The binder covered a largely hydrophobic surface of a Bacilli dihydrofolate synthase / folylpolyglutamate synthase, where a beta strand runs between helices and charged side chains line the rim. The binder, a 63-residue miniprotein, laid strands and a helix against this surface. All structures and outcomes here came from computational prediction, and no binding was measured.

Target sequence: MDGAHNPHAIKALLATLQERFADYRKEILFTCIKTKALEDMLDLLGAMPDTELTLTHFDDSRATDENVLEEAAKSRNLSYQGWQDFLEQKLTDKKEEKQTVRIVTGSLYFLSQVRAYLMERKNENGYTKD

Starting binder: QSKPYFFFASEGGKAVPLLLYVDGEPVFSKKERKSIQELLESTKDPEARELIKGFIKFHDENQ

This is the structural model for those sequences.
Amino acid sequence: MDGAHNPHAIKALLATLQERFADYRKEILFTCIKTKALEDMLDLLGAMPDTELTLTHFDDSRATDENVLEEAAKSRNLSYQGWQDFLEQKLTDKKEEKQTVRIVTGSLYFLSQVRAYLMERKNENGYTKD
Amino acid sequence: QSKPYFFFASEGGKAVPLLLYVDGEPVFSKKERKSIQELLESTKDPEARELIKGFIKFHDENQ
């Protein structure tokens, strides 16, 4: 119950994506904490059709080492990108384009950093409330 | 246009969507909110509990 990904959880994620987004092009940003199951999870993610998989690293002592993720991406011909850069990318609306859904997944610790980032950006955009 | 979507998978093979946007609109259901709440209720580690509470708050503030 530590919020870490494992192959069983990845299978459940993929089943959900197939059920909800079968007709979508999928962009997945993935990272994880240190594990012996990384290759198994990447095999599962890589088998999903209409999917572009990007690996990333996050700044936490529990995180899988950056060079391990970068080498895994290289050996599998996957993109490797900073997660903030991934989040800032805009999809262009085009008449002929397939609908795209973006999935950002990783451990609870990674996703908590992503949430904090999104909250800080909201505050920076000149928003004040009472 | 599409926005990032966040999924978190719990121990035991259950995938719990933490945030979902499609075409610039949040896609949030009471079922998904309930699943996150159930994850919290079954989580004992204090750090993990606080993180899950943060996601619940994030969802509720963005409805």

The starting binder was the first working design, and each mutant was made from, and compared with, the working design of the moment.

## Mutant 1: positions 7, 32 and 52

The binder changes were phenylalanine 7 to tryptophan, glutamate 32 to asparagine and isoleucine 52 to glutamine. On the target, Phe7 had grazed Val104 and Leu111, Glu32 had formed a salt bridge with Arg20, and Ile52 had rested on Leu108.

With these changes, the binder was predicted to hold the target less firmly. No reliable placement emerged, perhaps because a charge pair and a hydrophobic contact were removed together.

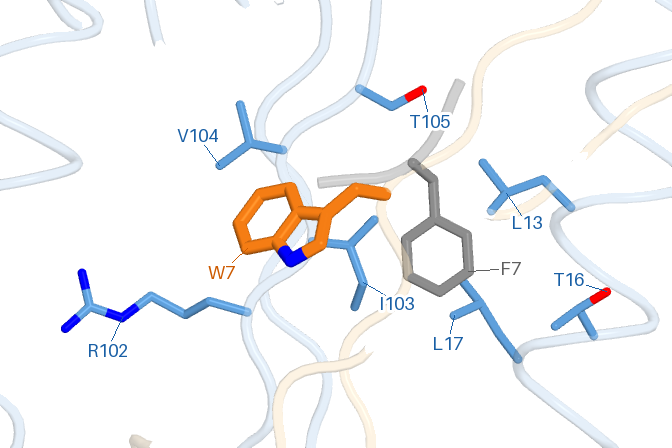
Phenylalanine 7 to tryptophan, overlaid on the earlier pose near target Leu13, Ile103 and Val104, with the old side chain gray, the new one orange and target residues blue. These views use one predicted model apiece and draw its polar contacts as dashes; the text follows the consensus of the predictions, so the two can differ.

## Mutant 2: positions 7, 51 and 54

Phenylalanine 7 went to histidine, leucine 51 to tyrosine and glycine 54 to glutamate. In the binder's second helix, Leu51 had lain against target Leu108 and Tyr109, while Gly54 had skimmed target Arg115.

For this mutant, the modelled interface bound worse. Its position was uncertain, though all three changes brought polar groups toward a fairly greasy surface.

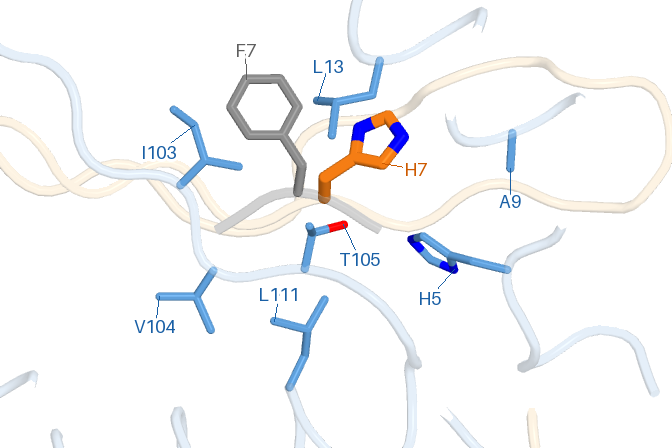
Phenylalanine 7 to histidine, with target Leu13, Val104 and Leu111.

## Mutant 3: positions 8, 10, 12 and 55

This mutant combined phenylalanine 8 to isoleucine, serine 10 to asparagine, glycine 12 to alanine and phenylalanine 55 to serine. The first three had made little or no contact, whereas Phe55 had covered target Leu108, Leu111, Ser112 and Arg115.

Introducing them brought a steep decline in predicted binding. No dependable complex was found. Serine is far too small to cover the same patch, making position 55 a plausible suspect.

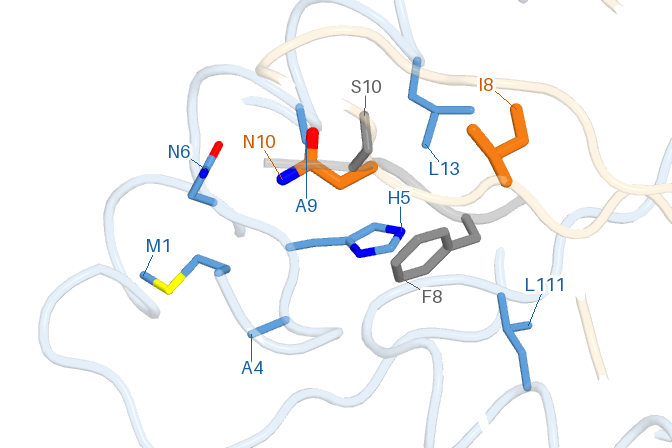
Phenylalanine 8 to isoleucine and serine 10 to asparagine, with target His5, Ala9 and Leu111.

## Mutant 4: positions 20 and 55

Leucine 20, which had brushed target Arg20, went to tyrosine, and the broadly engaged phenylalanine 55 went to isoleucine.

The consequence for computed complex formation was a loss. Tyr20 remained marginal, and Ile55 kept only target Arg115. Hydrophobicity alone seemed insufficient without the ring's reach.

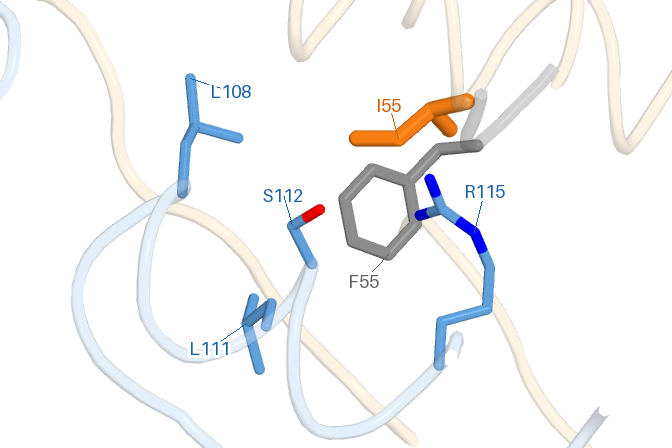
Phenylalanine 55 to isoleucine, with target Leu108, Leu111, Ser112 and Arg115.

## Mutant 5: positions 4, 52, 54 and 55

Proline 4, on the binder's first strand, had lightly touched target Arg102 and went to tryptophan. Along the helix face over target Leu108 and Arg115 came isoleucine 52 to tyrosine, glycine 54 to tyrosine and phenylalanine 55 to threonine.

The set pushed predicted binding downward. Trp4 reached a pocket including target Phe86, Leu87, Leu91 and Val104, and Tyr54 met target Arg115. However, Thr55 lost steady contact and Tyr52 only skimmed target Leu108, so the helix's losses probably outweighed the gains.

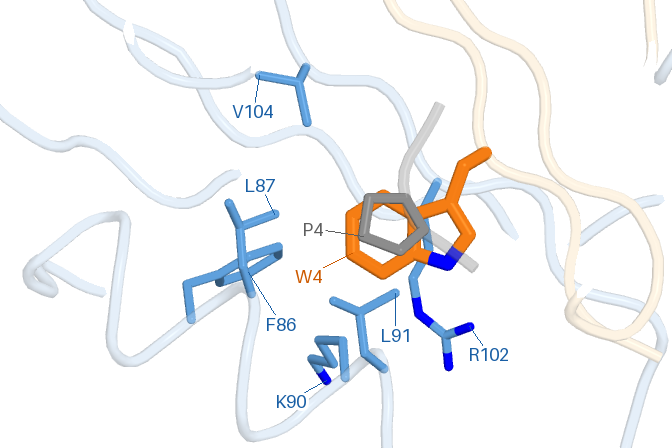
Proline 4 to tryptophan, with target Phe86, Leu87, Leu91 and Val104.

## Mutant 6: positions 43 and 51

Threonine 43, a loop residue without steady contact, went to serine. Leucine 51, against target Leu108 and Tyr109, went to tryptophan.

With this pair, the modelled grip loosened. Trp51 kept both partners and added target Ser112, but binder Phe55 lost target Leu108. The larger ring may have crowded its neighbour.

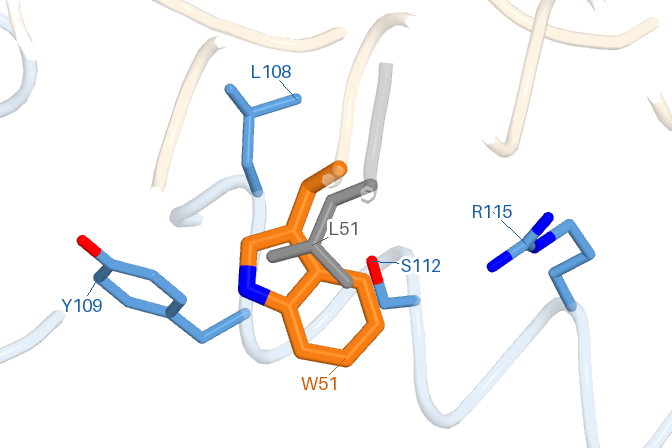
Leucine 51 to tryptophan, with target Leu108, Tyr109 and Ser112.

## Mutant 7: positions 2, 20, 21 and 55

The changes were serine 2 to isoleucine, leucine 20 to valine, tyrosine 21 to phenylalanine and phenylalanine 55 to leucine. Only Phe55, over the target helix around Leu111, had made substantial contact.

For this mutant, the interface was expected to bind worse. The binder shifted and Phe21 found target Leu118, but Leu55 retained only target Arg115, and binder Leu18 left target Leu111. Leucine, like isoleucine, appeared unable to stand in for the ring.

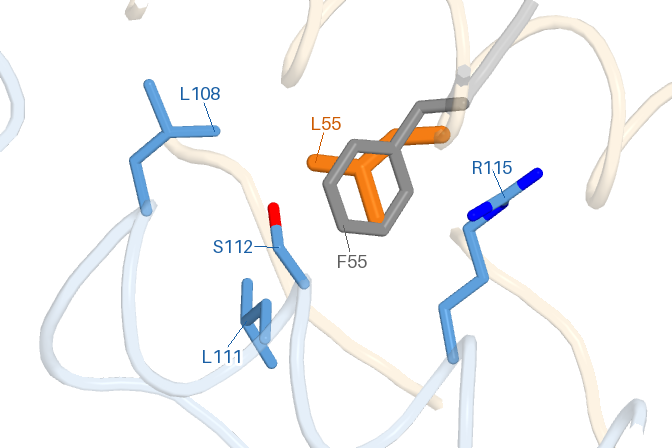
Phenylalanine 55 to leucine, with target Leu108, Leu111, Ser112 and Arg115.

## Mutant 8: positions 2, 48 and 58

Serine 2 went to lysine, alanine 48 to threonine and phenylalanine 58 to tyrosine. Ser2 had lacked a steady partner, Ala48 had grazed target Leu108, and Phe58 had leaned on target Arg115 and Met119.

Introducing these gave an improvement in predicted binding, and this became the working design. The changed residues kept much the same contacts, while binder Phe6, Phe8 and Ala9 gained target Val101, Ile103 and Leu108, respectively. The first strand seemed better seated, though the contacts did not explain why.

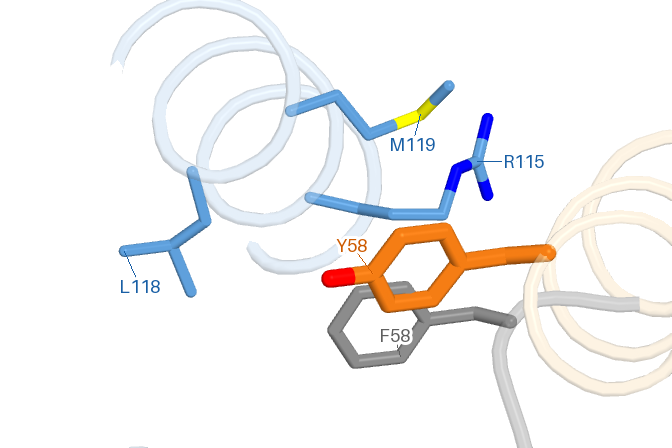
Phenylalanine 58 to tyrosine, with target Arg115, Leu118 and Met119.

## Mutant 9: positions 8, 51 and 52

This mutant carried phenylalanine 8 to histidine, leucine 51 to phenylalanine and isoleucine 52 to valine. Phe8 had nestled against target Leu13, Thr16 and Ile103, its backbone bonded to target Val104 and Thr105. The other two had shared target Leu108.

The result for modelled complex formation was a large loss. No trustworthy pose remained. Histidine probably suited the nonpolar site poorly, although the helix changes could also have contributed.

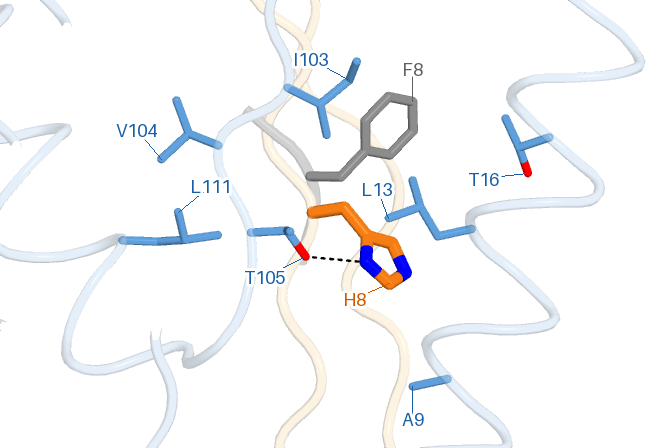
Phenylalanine 8 to histidine, with target Leu13, Thr16 and Ile103.

## Mutant 10: positions 6 and 58

Phenylalanine 6 went to aspartate and tyrosine 58 to leucine. Phe6 had touched target Arg20, Phe21, Val101 and Ile103 while its backbone paired with the target strand. Tyr58 had lain on target Arg115 and Met119.

Together they drove predicted binding sharply downward. The binder could not be placed reliably. Burying a carboxylate among hydrophobic side chains is costly and may have unseated the strand.

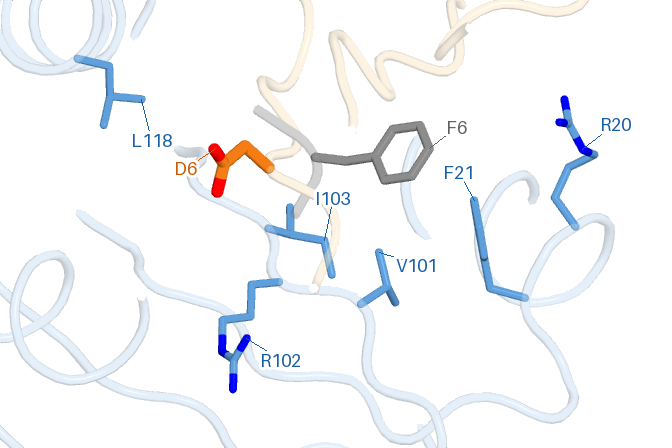
Phenylalanine 6 to aspartate, with target Phe21, Val101 and Ile103.

## Mutant 11: positions 47 and 55

Glutamate 47 went to aspartate and phenylalanine 55 to methionine. Glu47 had made a salt bridge with target Arg62 and a hydrogen bond with target Tyr109, and Phe55 had covered target Leu111, Ser112 and Arg115.

With both changes, the binder was predicted to hold far less firmly. Its placement was unresolved. Aspartate keeps the charge but may fall short of the arginine, and methionine lacks a flat face.

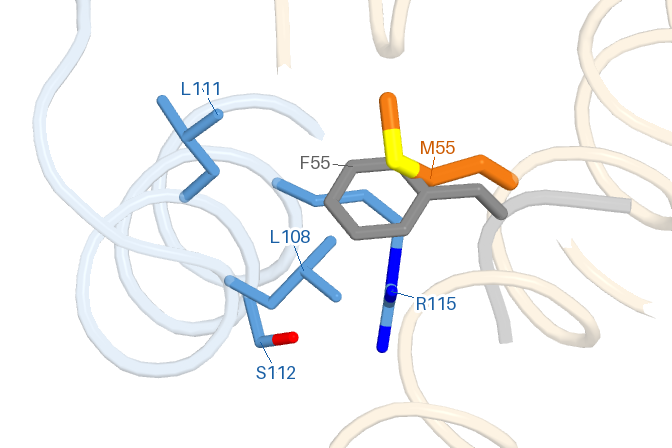
Phenylalanine 55 to methionine, overlaid on the earlier pose beside target Leu111, Ser112 and Arg115.

## Mutant 12: positions 11 and 51

Glutamate 11, which had brushed target Met1, Gly3 and Leu108, went to aspartate. Leucine 51, on target Leu108 and Tyr109, went to asparagine.

For this pair, the computed interface bound worse. The binder shifted, altering its strand pairing, and Asp11 had no steady partner. Asn51 hydrogen-bonded to target Ser112 but left target Tyr109, possibly a poor trade for leucine's hydrophobic cover.

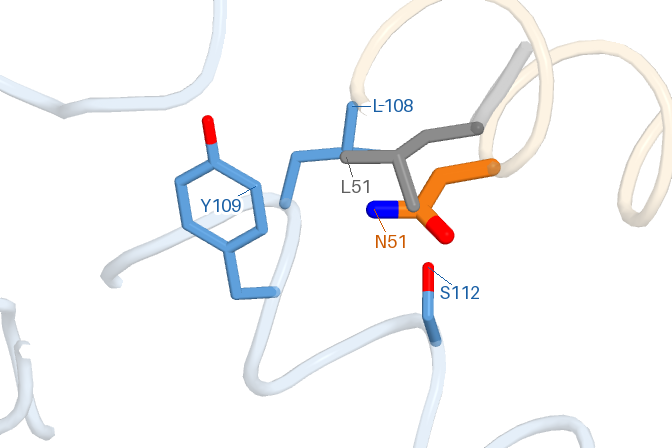
Leucine 51 to asparagine, with target Leu108, Tyr109 and Ser112.

## Mutant 13: positions 4 and 11

Proline 4 went to methionine and glutamate 11 to proline. Pro4 had touched target Tyr24 and Val101 and paired with the backbone of target Arg102, while Glu11 had made only glancing contacts.

Introducing them brought a large improvement in predicted binding, making this the working design. The strand slid along the target by a residue. Met4 entered the pocket of target Leu87, Lys90, Leu91, Arg102 and Val104, much of which binder Tyr5 vacated, and Pro11 met target Asp2. Flexible, nonpolar methionine plausibly fitted well, though neither change was tested alone.

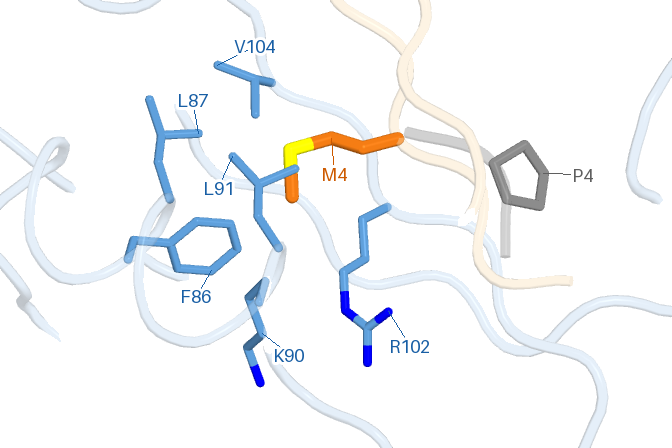
Proline 4 to methionine, with the old binder overlaid on the new pose near target Leu87, Leu91 and Val104.

## Mutant 14: positions 2, 3, 5 and 9

The changes were lysine 2 to serine, lysine 3 to isoleucine, tyrosine 5 to tryptophan and alanine 9 to proline. Lys2 had lain along target residues 93 to 95, near the like charge of target Arg102. Lys3 and Tyr5 had paired with the target strand, Tyr5 also touching target Phe21 and Val101, and binder Ala9 had met target Ala9.

The set nudged nothing out of the strand pairing and pushed predicted binding upward, so it became the working design. Ser2 hydrogen-bonded to target Arg102 and the backbone of target Lys90, Leu91 and Asp93. On the target, Ile3 reached Val101, Trp5 kept Phe21, and Pro9 touched His5, Ala9, Ile10 and Leu13. Relieved repulsion and added packing probably both helped.

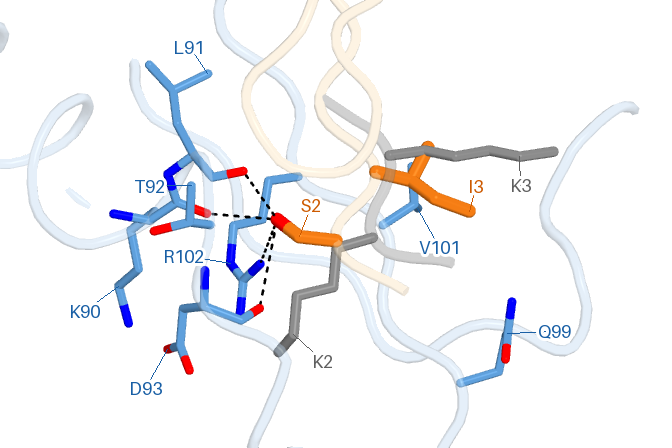
Lysine 2 to serine and lysine 3 to isoleucine, with target Leu91, Asp93, Val101 and Arg102.

## Mutant 15: positions 8, 15 and 52

Phenylalanine 8 and alanine 15 each went to methionine, and isoleucine 52 to leucine. On the target, Phe8 had touched Leu108 and Leu111, Ala15 had touched Leu13 and Thr16, and Ile52 had touched Leu108.

With these, the modelled hold weakened. Leu52 kept its partner, but Met8 lost target Leu111, and Met15 traded target Thr16 for His5 and Ala9. Binder Ser2 also lost hydrogen bonds, suggesting that the disturbance travelled along the strand.

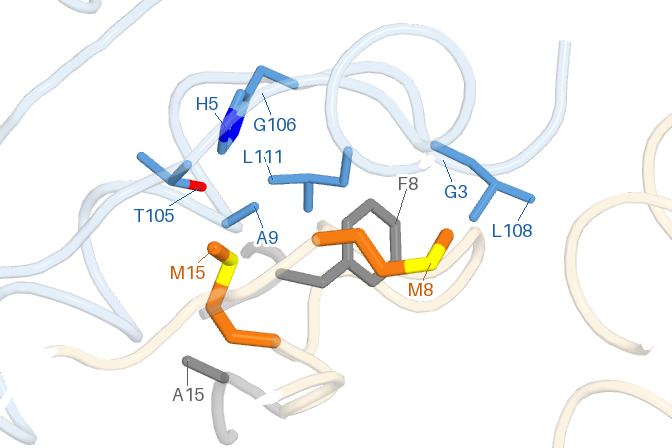
Phenylalanine 8 and alanine 15 to methionine, with target His5, Ala9, Leu108 and Leu111.

## Mutant 16: positions 9, 24, 43 and 47

This mutant combined proline 9 to tyrosine, glycine 24 to alanine, threonine 43 to isoleucine and glutamate 47 to phenylalanine. Pro9 had sat by target His5 and Leu13, Gly24 had made a backbone bond to target Leu91, and Glu47 had paired with target Arg62. Thr43 had been free.

For this combination, the interface was predicted to bind far worse. No credible pose was found. The lost salt bridge, a bulky ring at position 9 or a less flexible loop could each have mattered.

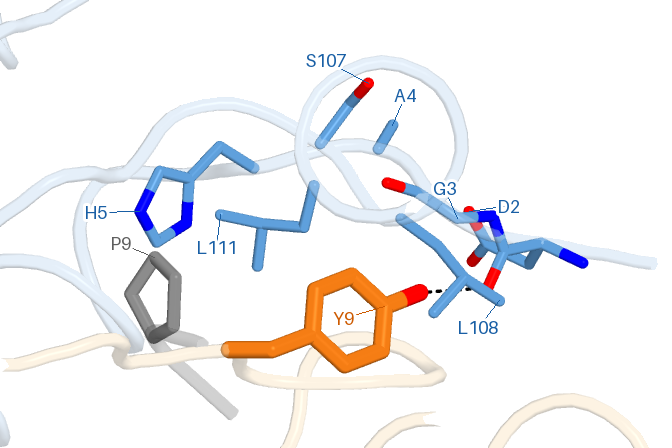
Proline 9 to tyrosine, with target Asp2, His5 and Leu108.

## Mutant 17: positions 4, 47 and 52

Methionine 4 went to glutamate, glutamate 47 to glutamine and isoleucine 52 to valine. Their partners on the target had been the Leu87 pocket, Arg62 with Tyr109, and Leu108, respectively.

Introducing them produced a large decline in computed binding. Glu4 formed a salt bridge with target Arg102 but abandoned the pocket. Gln47 hydrogen-bonded to target Tyr109 without holding Arg62, and Val52 only grazed target Leu108. The new polar bonds apparently could not repay those losses.

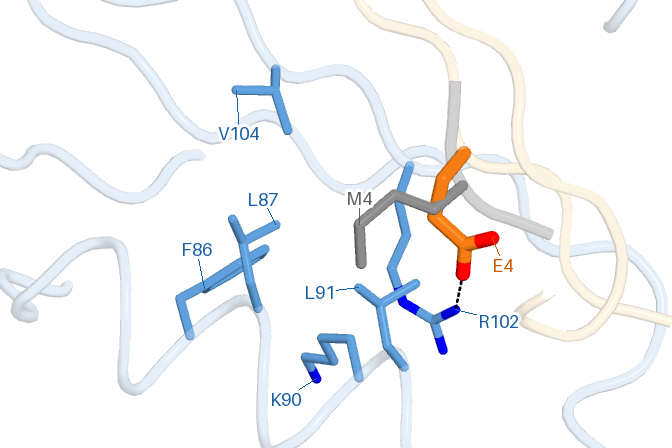
Methionine 4 to glutamate, with target Leu87, Leu91 and Arg102.

## Mutant 18: positions 45, 55 and 62

Aspartate 45 went to leucine, phenylalanine 55 to lysine and asparagine 62 to aspartate. Asp45 had lacked steady contact, Phe55 had covered target Leu111, Ser112 and Arg115, and Asn62 had hydrogen-bonded to target Lys122.

The effect on predicted complex formation was a heavy loss. No settled placement emerged. Lysine would put a positive charge beside target Arg115 while removing the ring, a likely contributor.

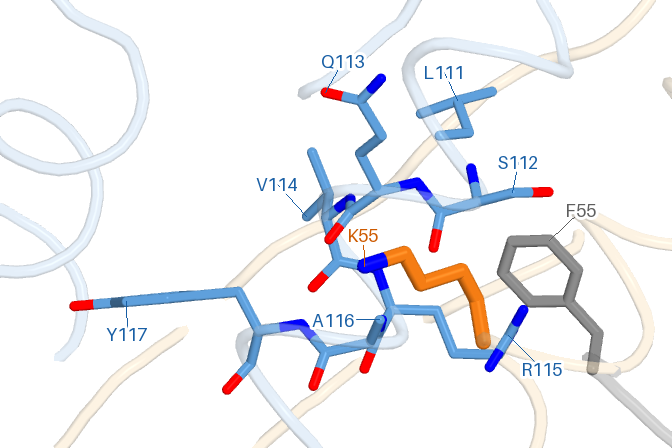
Phenylalanine 55 to lysine, overlaid on the earlier pose near target Leu111, Ser112 and Arg115.

## What the target wants

The best design was mutant 14, predicted to bind far better than the start, with a confidently modelled interface. It carried Ile3, Met4, Trp5, Pro9, Pro11, Thr48 and Tyr58, with position 2 back at serine.

Final binder: QSIMWFFFPSPGGKAVPLLLYVDGEPVFSKKERKSIQELLESTKDPETRELIKGFIKYHDENQ

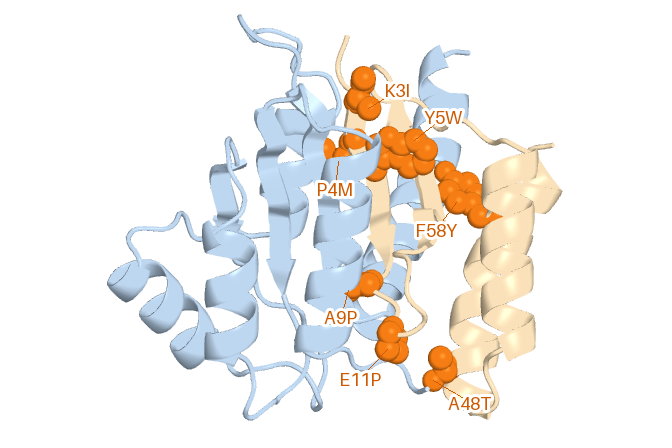
The final complex, with the target pale blue, the binder pale orange and side chains that differ from the start as orange spheres.

The predictions favored a binder strand paired with the backbone of target Arg102 and Val104, with hydrophobic side chains on both faces. Binder Met4 and Phe6 faced target Leu87 and Val104, while Trp5 and Phe7 faced target Phe21. Small, polar Ser2 secured one end, and Phe8 and compact Pro9 the other.

On the binder's helix, they favored medium aliphatic residues, Leu51 and Ile52, over target Leu108, and aromatic rings, Phe55 and Tyr58, along target Arg115. At the rim, Glu47 supplied a long acidic side chain for target Arg62, and Asn62 a hydrogen bond to target Lys122.

Because changes always came in groups, these preferences remain inferences. The predictions argued against replacing Phe55, enlarging Leu51, shortening or neutralizing Glu47, placing positive charge near target Arg102, and trading buried hydrophobic contacts for polar ones.